# Redesigning an antibody against a putative Se/S carrier protein

The target is a putative Se/S carrier protein-like domain-containing protein from Bacillota: MREFFVAFRSRAEAVRFYEDLSSYAISCKLINTPSSAKVGCGLSVKLFAKDMQQAKIVLQRGRYSSAIGFYYFGTNGSAIRL

The starting antibody Fv, with heavy and light chains each numbered sequentially: VH: DVQLQESGPSLVKPSQTLSLTCSVTGDSDTLQAWSWIRKFPGNRLEYMGYVMVFDLAIYNPSLKSRISITRDTSKNQYYLDLNSVTTEDTATYYCANLNAIYWGQGTLVTVSA VL: DIVLTQSPATLSVTPGNSVSLSCRASQSVGGNSHWYQQKSHESPRLLIKAASIRESGIPSRFSGSGSGTDFTLSINSVETEDFGMYFCQQWLRKKMTFGGGTKLEIK

Predicted complex (target, then binder):
Amino acid sequence: MREFFVAFRSRAEAVRFYEDLSSYAISCKLINTPSSAKVGCGLSVKLFAKDMQQAKIVLQRGRYSSAIGFYYFGTNGSAIRL
Amino acid sequence: DVQLQESGPSLVKPSQTLSLTCSVTGDSDTLQAWSWIRKFPGNRLEYMGYVMVFDLAIYNPSLKSRISITRDTSKNQYYLDLNSVTTEDTATYYCANLNAIYWGQGTLVTVSA
Amino acid sequence: DIVLTQSPATLSVTPGNSVSLSCRASQSVGGNSHWYQQKSHESPRLLIKAASIRESGIPSRFSGSGSGTDFTLSINSVETEDFGMYFCQQWLRKKMTFGGGTKLEIK
Repeated sequence: MREFFVAFRSRAEAVRFYEDLSSYAISCKLINTPSSAKVGCGLSVKLFAKDMQQAKIVLQRGRYSSAIGFYYFGTNGSAIRL
Repeated sequence: DVQLQESGPSLVKPSQTLSLTCSVTGDSDTLQAWSWIRKFPGNRLEYMGYVMVFDLAIYNPSLKSRISITRDTSKNQYYLDLNSVTTEDTATYYCANLNAIYWGQGTLVTVSA
Repeated sequence: DIVLTQSPATLSVTPGNSVSLSCRASQSVGGNSHWYQQKSHESPRLLIKAASIRESGIPSRFSGSGSGTDFTLSINSVETEDFGMYFCQQWLRKKMTFGGGTKLEIK
């Protein structure tokens, strides 16, 4: 099933987003931000595409100032900005 | 598939430390967060806490002075230590992922002299 | 702490009949209420997440509704495999609590 991730400049915000999504029983994982996203070292939250709309709502409600953007994995596994 | 298995003693004496291990197999990784939940006689469930990356742990305030949840990512294992137990800590102990979608089978721990 | 009060404590039902289980929170949890089933000799299983979303693999006879402080789990046409304990759970700001449970038993 297709996956995407949300990248953060702040590790604390990535952890908070992971906890927020988990409180809605959304399947998600903390990951190291892939280097192919070219946004530096950091943490991201990976989840399934079926949950993207709820993830956007949670992101907006939580006022995540360090959120960089949404990414998916191309056929070769590289990160592609949405 | 993620699979969880609790292990540890089934009998602990009062005032001792209850120590349990959760072994995780399948699709686990070092960035996951894992929790402990217990079920008392009489079917009451209590969320005990969880551990996440960099050994950051969040505990139920009612247990905060007695509980430690830790991890060893090289072994894919997570640990519960509950200090100074009493007979009121007799329960079935479950490990689970953070949002409690995957649960272990549970292990009954009796605290008795 | 947020207290979840489930009612009734025990519900006796003949298979084929429908039931509703109640969970009331002491303060609003928005949509962050979840339902679990635990059958004898089994671990708890997530049924309904975020008040109304059925977890994958859960039969359509299970449904959830509610928001804020009042939540309902409905089982349409109870089957013999449905007997057991049902718990509601909430997770607001890292304060996870479970309700006291409702035992669903054969009448």

Nothing here has been tested at the bench, so every structure and every effect on binding is a model's prediction.

1. The first mutant changes K to N at light position 49, in the framework. The baseline (the best design so far, here the starting one) has no reliable placement on the target, so the lysine has no known partner. Predicted binding is reduced. The mutant cannot be placed reliably either, leaving no contacts to explain the drop.

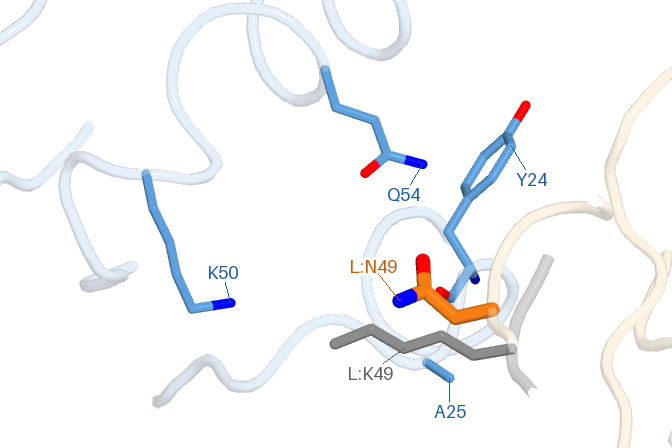
K to N at light 49 near target Y24, A25, K50 and Q54, with the old side chain gray, the new one orange and the target's residues blue. Each close-up shows one of several predicted models, with close polar atoms joined by dashes; only those that persist from model to model count as bonds in the text.

2. Two heavy changes come together: A to G at position 33 in CDR-H1, and F to M at position 54 in CDR-H2. Neither old residue has an established contact. The predicted effect is negative. Docking remains uncertain, and the loss cannot be assigned to either change.

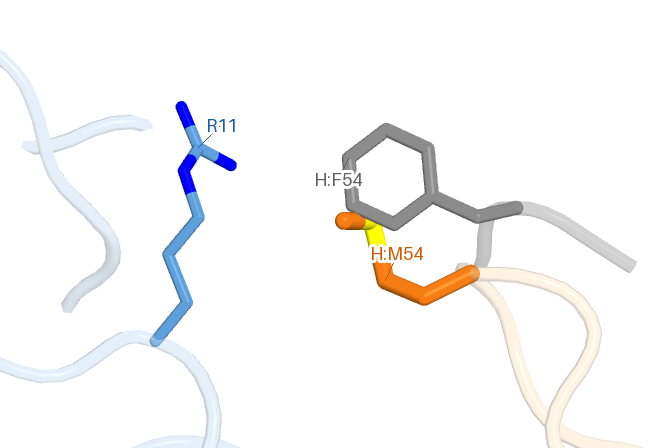
F to M at heavy 54, with target R11.

3. This mutant pairs L to P at heavy position 98 in CDR-H3 with W to E at light position 91 in CDR-L3, both without known partners. It is predicted to bind worse, and no dependable pose emerges. Losing two hydrophobic side chains could remove useful packing surface, but that is a guess.

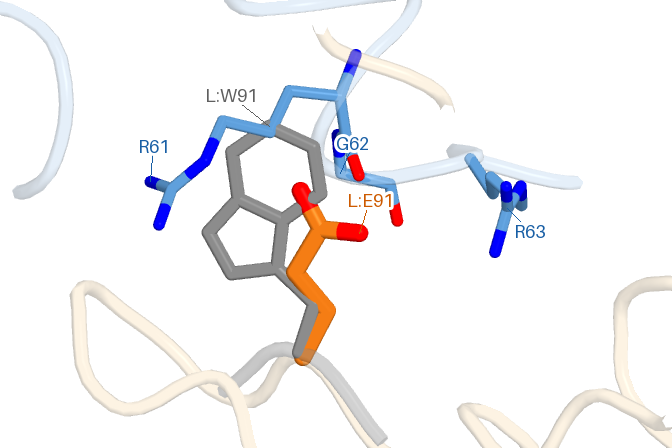
W to E at light 91, with the old binder laid onto the new pose and target R61, G62 and R63 drawn.

4. Heavy position 54, still with no defined contact, goes from F to L. Predicted binding is essentially unchanged. The complex stays unresolved, and nothing so far favors the aromatic ring over a smaller hydrophobic group.

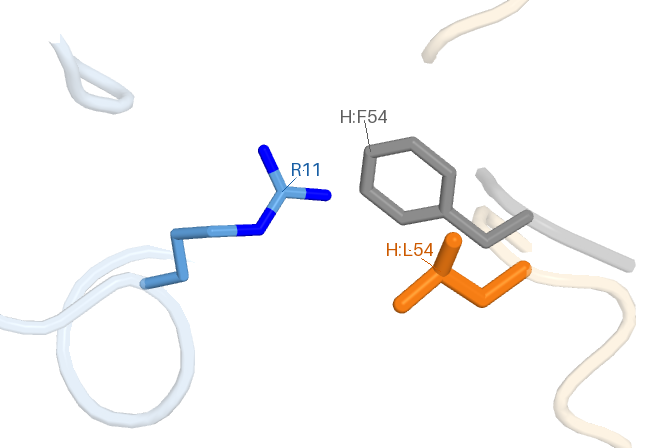
F to L at heavy 54, with target R11.

5. F to L at heavy position 54 is now combined with A to P at heavy position 33, again from a baseline with no settled contacts. The predicted effect is about neutral. Contacts do appear, with heavy P33 resting against target Y18 and heavy L54 grazing target R11, but they bring no clear gain and neither change is kept.

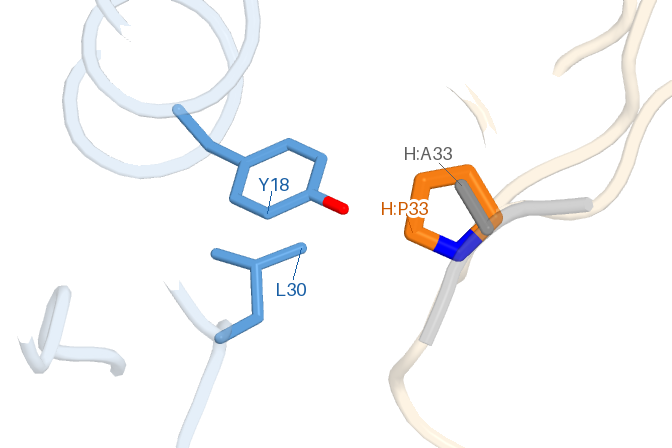
A to P at heavy 33, with target Y18 and L30.

6. Next is F to Q at heavy position 54, a polar amide in place of a ring with no assigned partner. Predicted binding stays about the same. The glutamine hydrogen-bonds to target R11, perhaps too near the solvent to add much. The starting design remains the baseline.

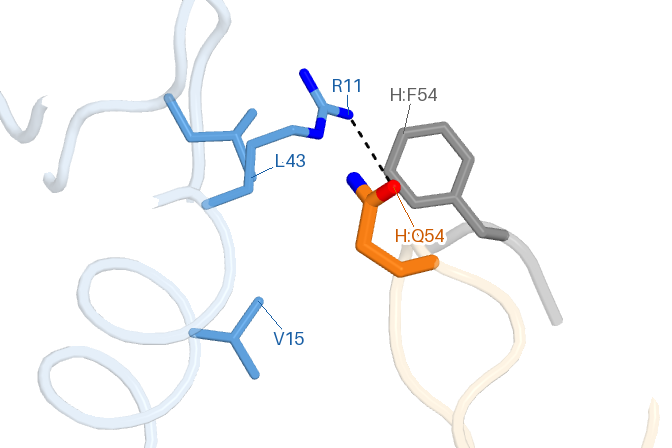
F to Q at heavy 54, with target R11, V15 and L43.

7. In CDR-H1, Q changes to W at heavy position 32, where the glutamine's contacts are still unknown. The mutant is predicted to bind worse. The much bulkier tryptophan may fit poorly, though there is no trustworthy pose to check.

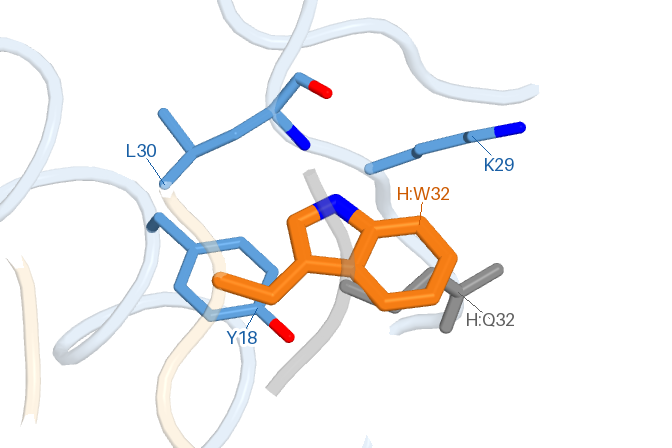
Q to W at heavy 32, with target Y18, K29 and L30.

8. Light position 91, whose tryptophan has no known partner, goes from W to S. The predicted effect is negative, and the placement stays uncertain. Since this change comes alone, it suggests that the large ring supplies something a small polar side chain cannot.

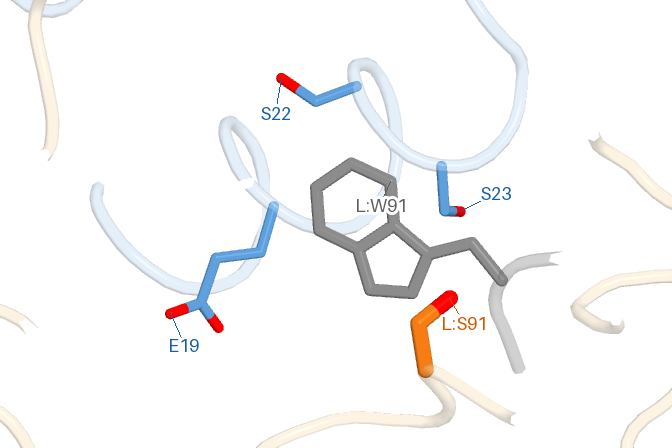
W to S at light 91, with target E19, S22 and S23.

9. In CDR-L3, K changes to R at light position 94, where the lysine has no established contact. Predicted binding is improved, and this mutant becomes the baseline. The antibody now has a defined pose, with the arginine lying against target E19 on a helix and forming a salt bridge to it. Both residues are positive, so the advantage probably comes from arginine's longer reach and flat guanidinium group, which pairs well with a carboxylate.

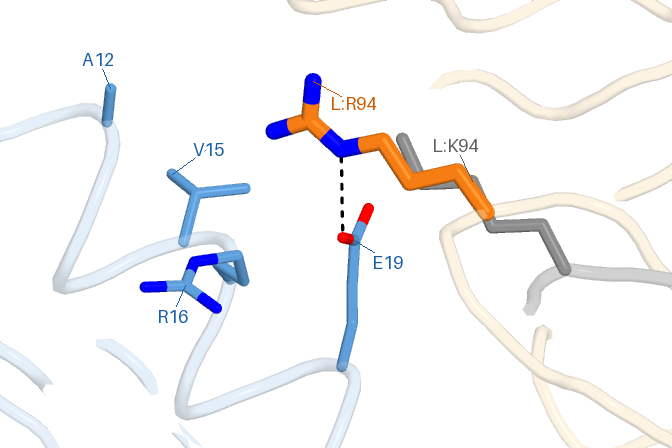
K to R at light 94, with target A12, V15, R16 and E19.

10. Heavy position 32 goes from Q to R. In the baseline, the glutamine sits against target K29 and L30, on a strand, and hydrogen-bonds to the L30 backbone. Predicted binding is sharply reduced. The defined pose is lost, possibly because arginine is too long for that bond and brings a positive charge close to target K29.

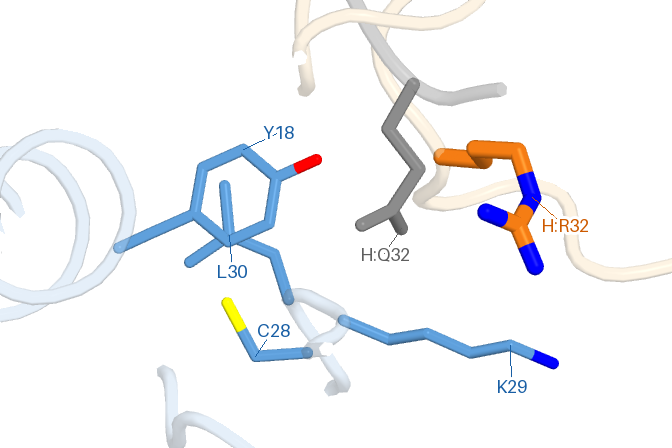
Q to R at heavy 32, with target Y18, C28, K29 and L30.

11. Q to L at heavy position 32 comes with W to F at light position 91. The glutamine holds the target strand as before, while the tryptophan leans on target S23. This mutant is predicted to bind much worse, and it cannot be docked with confidence. Leucine's side chain cannot hydrogen-bond and phenylalanine offers a smaller ring, so either or both could be responsible.

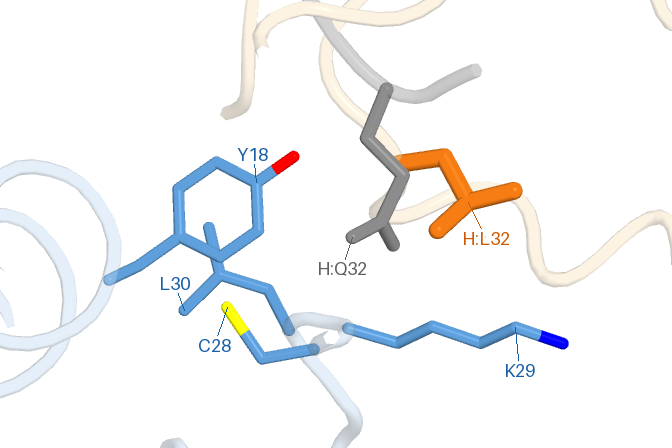
Q to L at heavy 32, with target Y18, C28, K29 and L30.

12. In CDR-H3, N changes to A at heavy position 99, where the asparagine only brushes target S22. The predicted effect is positive, and A99 joins light R94 in the baseline. The alanine nestles against target S22 and A25. Three more contacts form: heavy A33 with target Y18, heavy I101 with target S27, and light L46 with target A25. Heavy F54 lets go of target L43. A smaller side chain likely lets the antibody settle closer to the end of the helix.

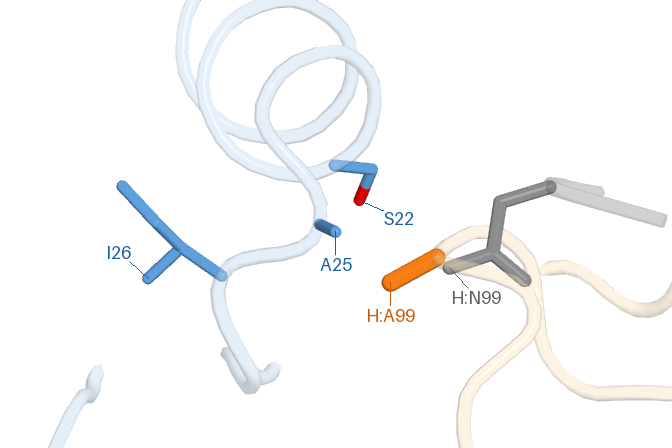
N to A at heavy 99, with target S22, A25 and I26.

13. Heavy position 32 goes from Q to I. The glutamine now hydrogen-bonds to both target Y18 and the target L30 backbone, and packs against target K29. Predicted binding is reduced. Isoleucine keeps the K29 contact but loses both bonds. Together with the W and R mutants, this suggests that the site needs a hydrogen-bonding group of the right size.

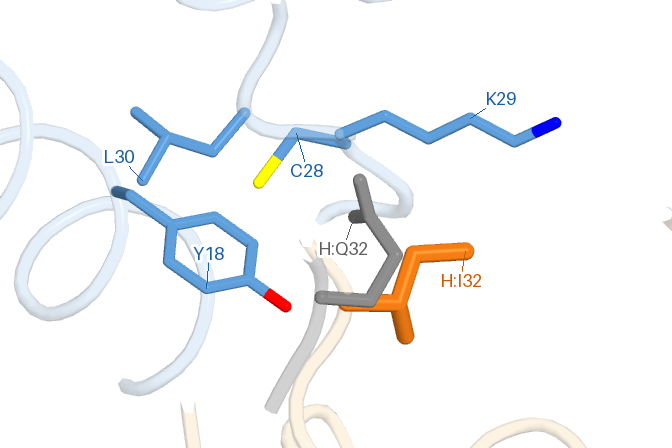
Q to I at heavy 32, with target Y18, C28, K29 and L30.

14. This mutant has T to Y at heavy position 30 in CDR-H1 and M to R at heavy position 52 in CDR-H2. The threonine has no lasting contact, while the methionine covers target V15, Y18 and E19. It is predicted to bind worse. The tyrosine hydrogen-bonds to target E3 and spreads over a patch including K29 and F48. The arginine forms a salt bridge with target E19 but gives up V15 and Y18. Heavy D29 replaces heavy D27 as the salt-bridge partner of target K29, and heavy L31 loses target L30 and I31. The lost hydrophobic packing may outweigh the additions, though the two changes cannot be separated.

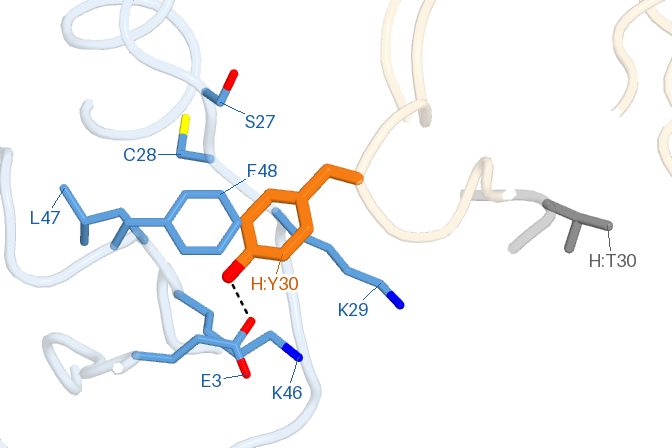
T to Y at heavy 30, with the old binder laid onto the new pose and target E3, S27, C28, K29, K46, L47 and F48 drawn.

15. D to Q at heavy position 27 in CDR-H1 is paired with Y to K at heavy position 102 in CDR-H3. The aspartate forms a salt bridge with target K29, and the tyrosine just skims target S27. Predicted binding is improved, so both changes enter the baseline. The glutamine hydrogen-bonds to target K29, the lysine has no persistent contact, and light L46 loses target A25. These contacts do not explain the gain.

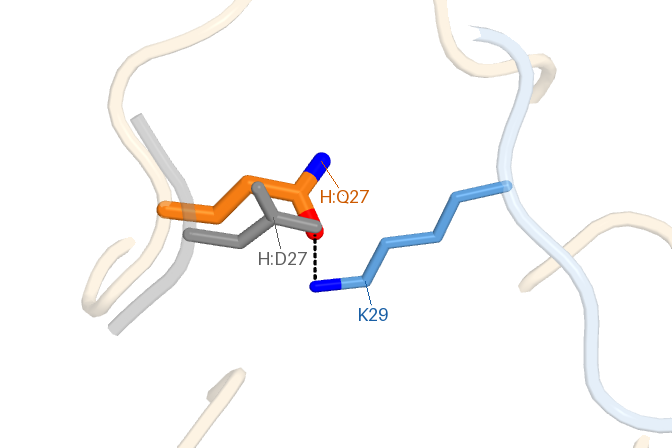
D to Q at heavy 27, with target K29.

16. Heavy position 102, where the lysine makes no stable contact, goes back from K to Y while heavy Q27 stays. The predicted effect is strongly negative, so the lysine is kept. The tyrosine again only grazes target S27. K102 therefore matters, at least alongside Q27, perhaps through loop shape or overall charge, since the contacts offer no explanation.

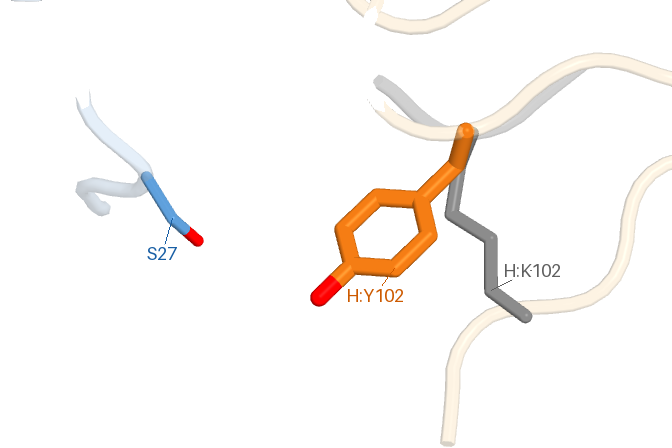
K to Y at heavy 102, with target S27.

The best design overall is mutant 15, carrying K to R at light 94, N to A at heavy 99, D to Q at heavy 27 and Y to K at heavy 102. It is predicted to bind far better than the start, with moderate confidence in the modelled interface.

Its sequence is: VH: DVQLQESGPSLVKPSQTLSLTCSVTGQSDTLQAWSWIRKFPGNRLEYMGYVMVFDLAIYNPSLKSRISITRDTSKNQYYLDLNSVTTEDTATYYCANLAAIKWGQGTLVTVSA VL: DIVLTQSPATLSVTPGNSVSLSCRASQSVGGNSHWYQQKSHESPRLLIKAASIRESGIPSRFSGSGSGTDFTLSINSVETEDFGMYFCQQWLRRKMTFGGGTKLEIK

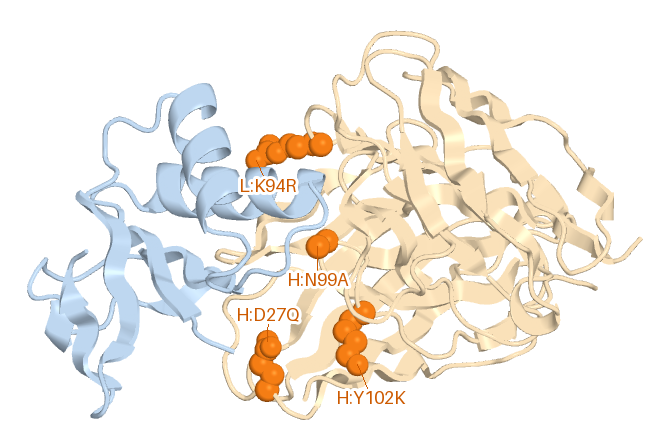
The whole final complex, with the target pale blue, the binder pale orange and side chains that differ from the start as orange spheres.

So what does this target want? On its helix, the predictions favor arginine at light 94 to pair with E19, which also hydrogen-bonds to heavy Y50. Hydrophobic side chains cover the neighboring surface: heavy M52 on target V15, Y18 and E19, heavy L98 on Y18, E19 and S22, and light W91 on S22 and S23. At the helix's end, light N32 and H34 hydrogen-bond to the target S23 backbone, and a small alanine at heavy 99 suits S22 and A25.

Along the target strand, the predictions favor glutamine at heavy 32, linking the L30 backbone to Y18, with heavy L31 and V53 packed against L30. Heavy Q27 meets target K29, but is supported only in combination with heavy K102. Heavy F54 touches target L43 in the final design, though L and Q were tolerated there in the starting one.

The predictions argue against W, R or I at heavy 32, serine at light 91, asparagine at light 49 in the starting design, and tyrosine at heavy 102 alongside Q27. They also caution against trading existing hydrophobic packing for new contacts, even when those include a salt bridge.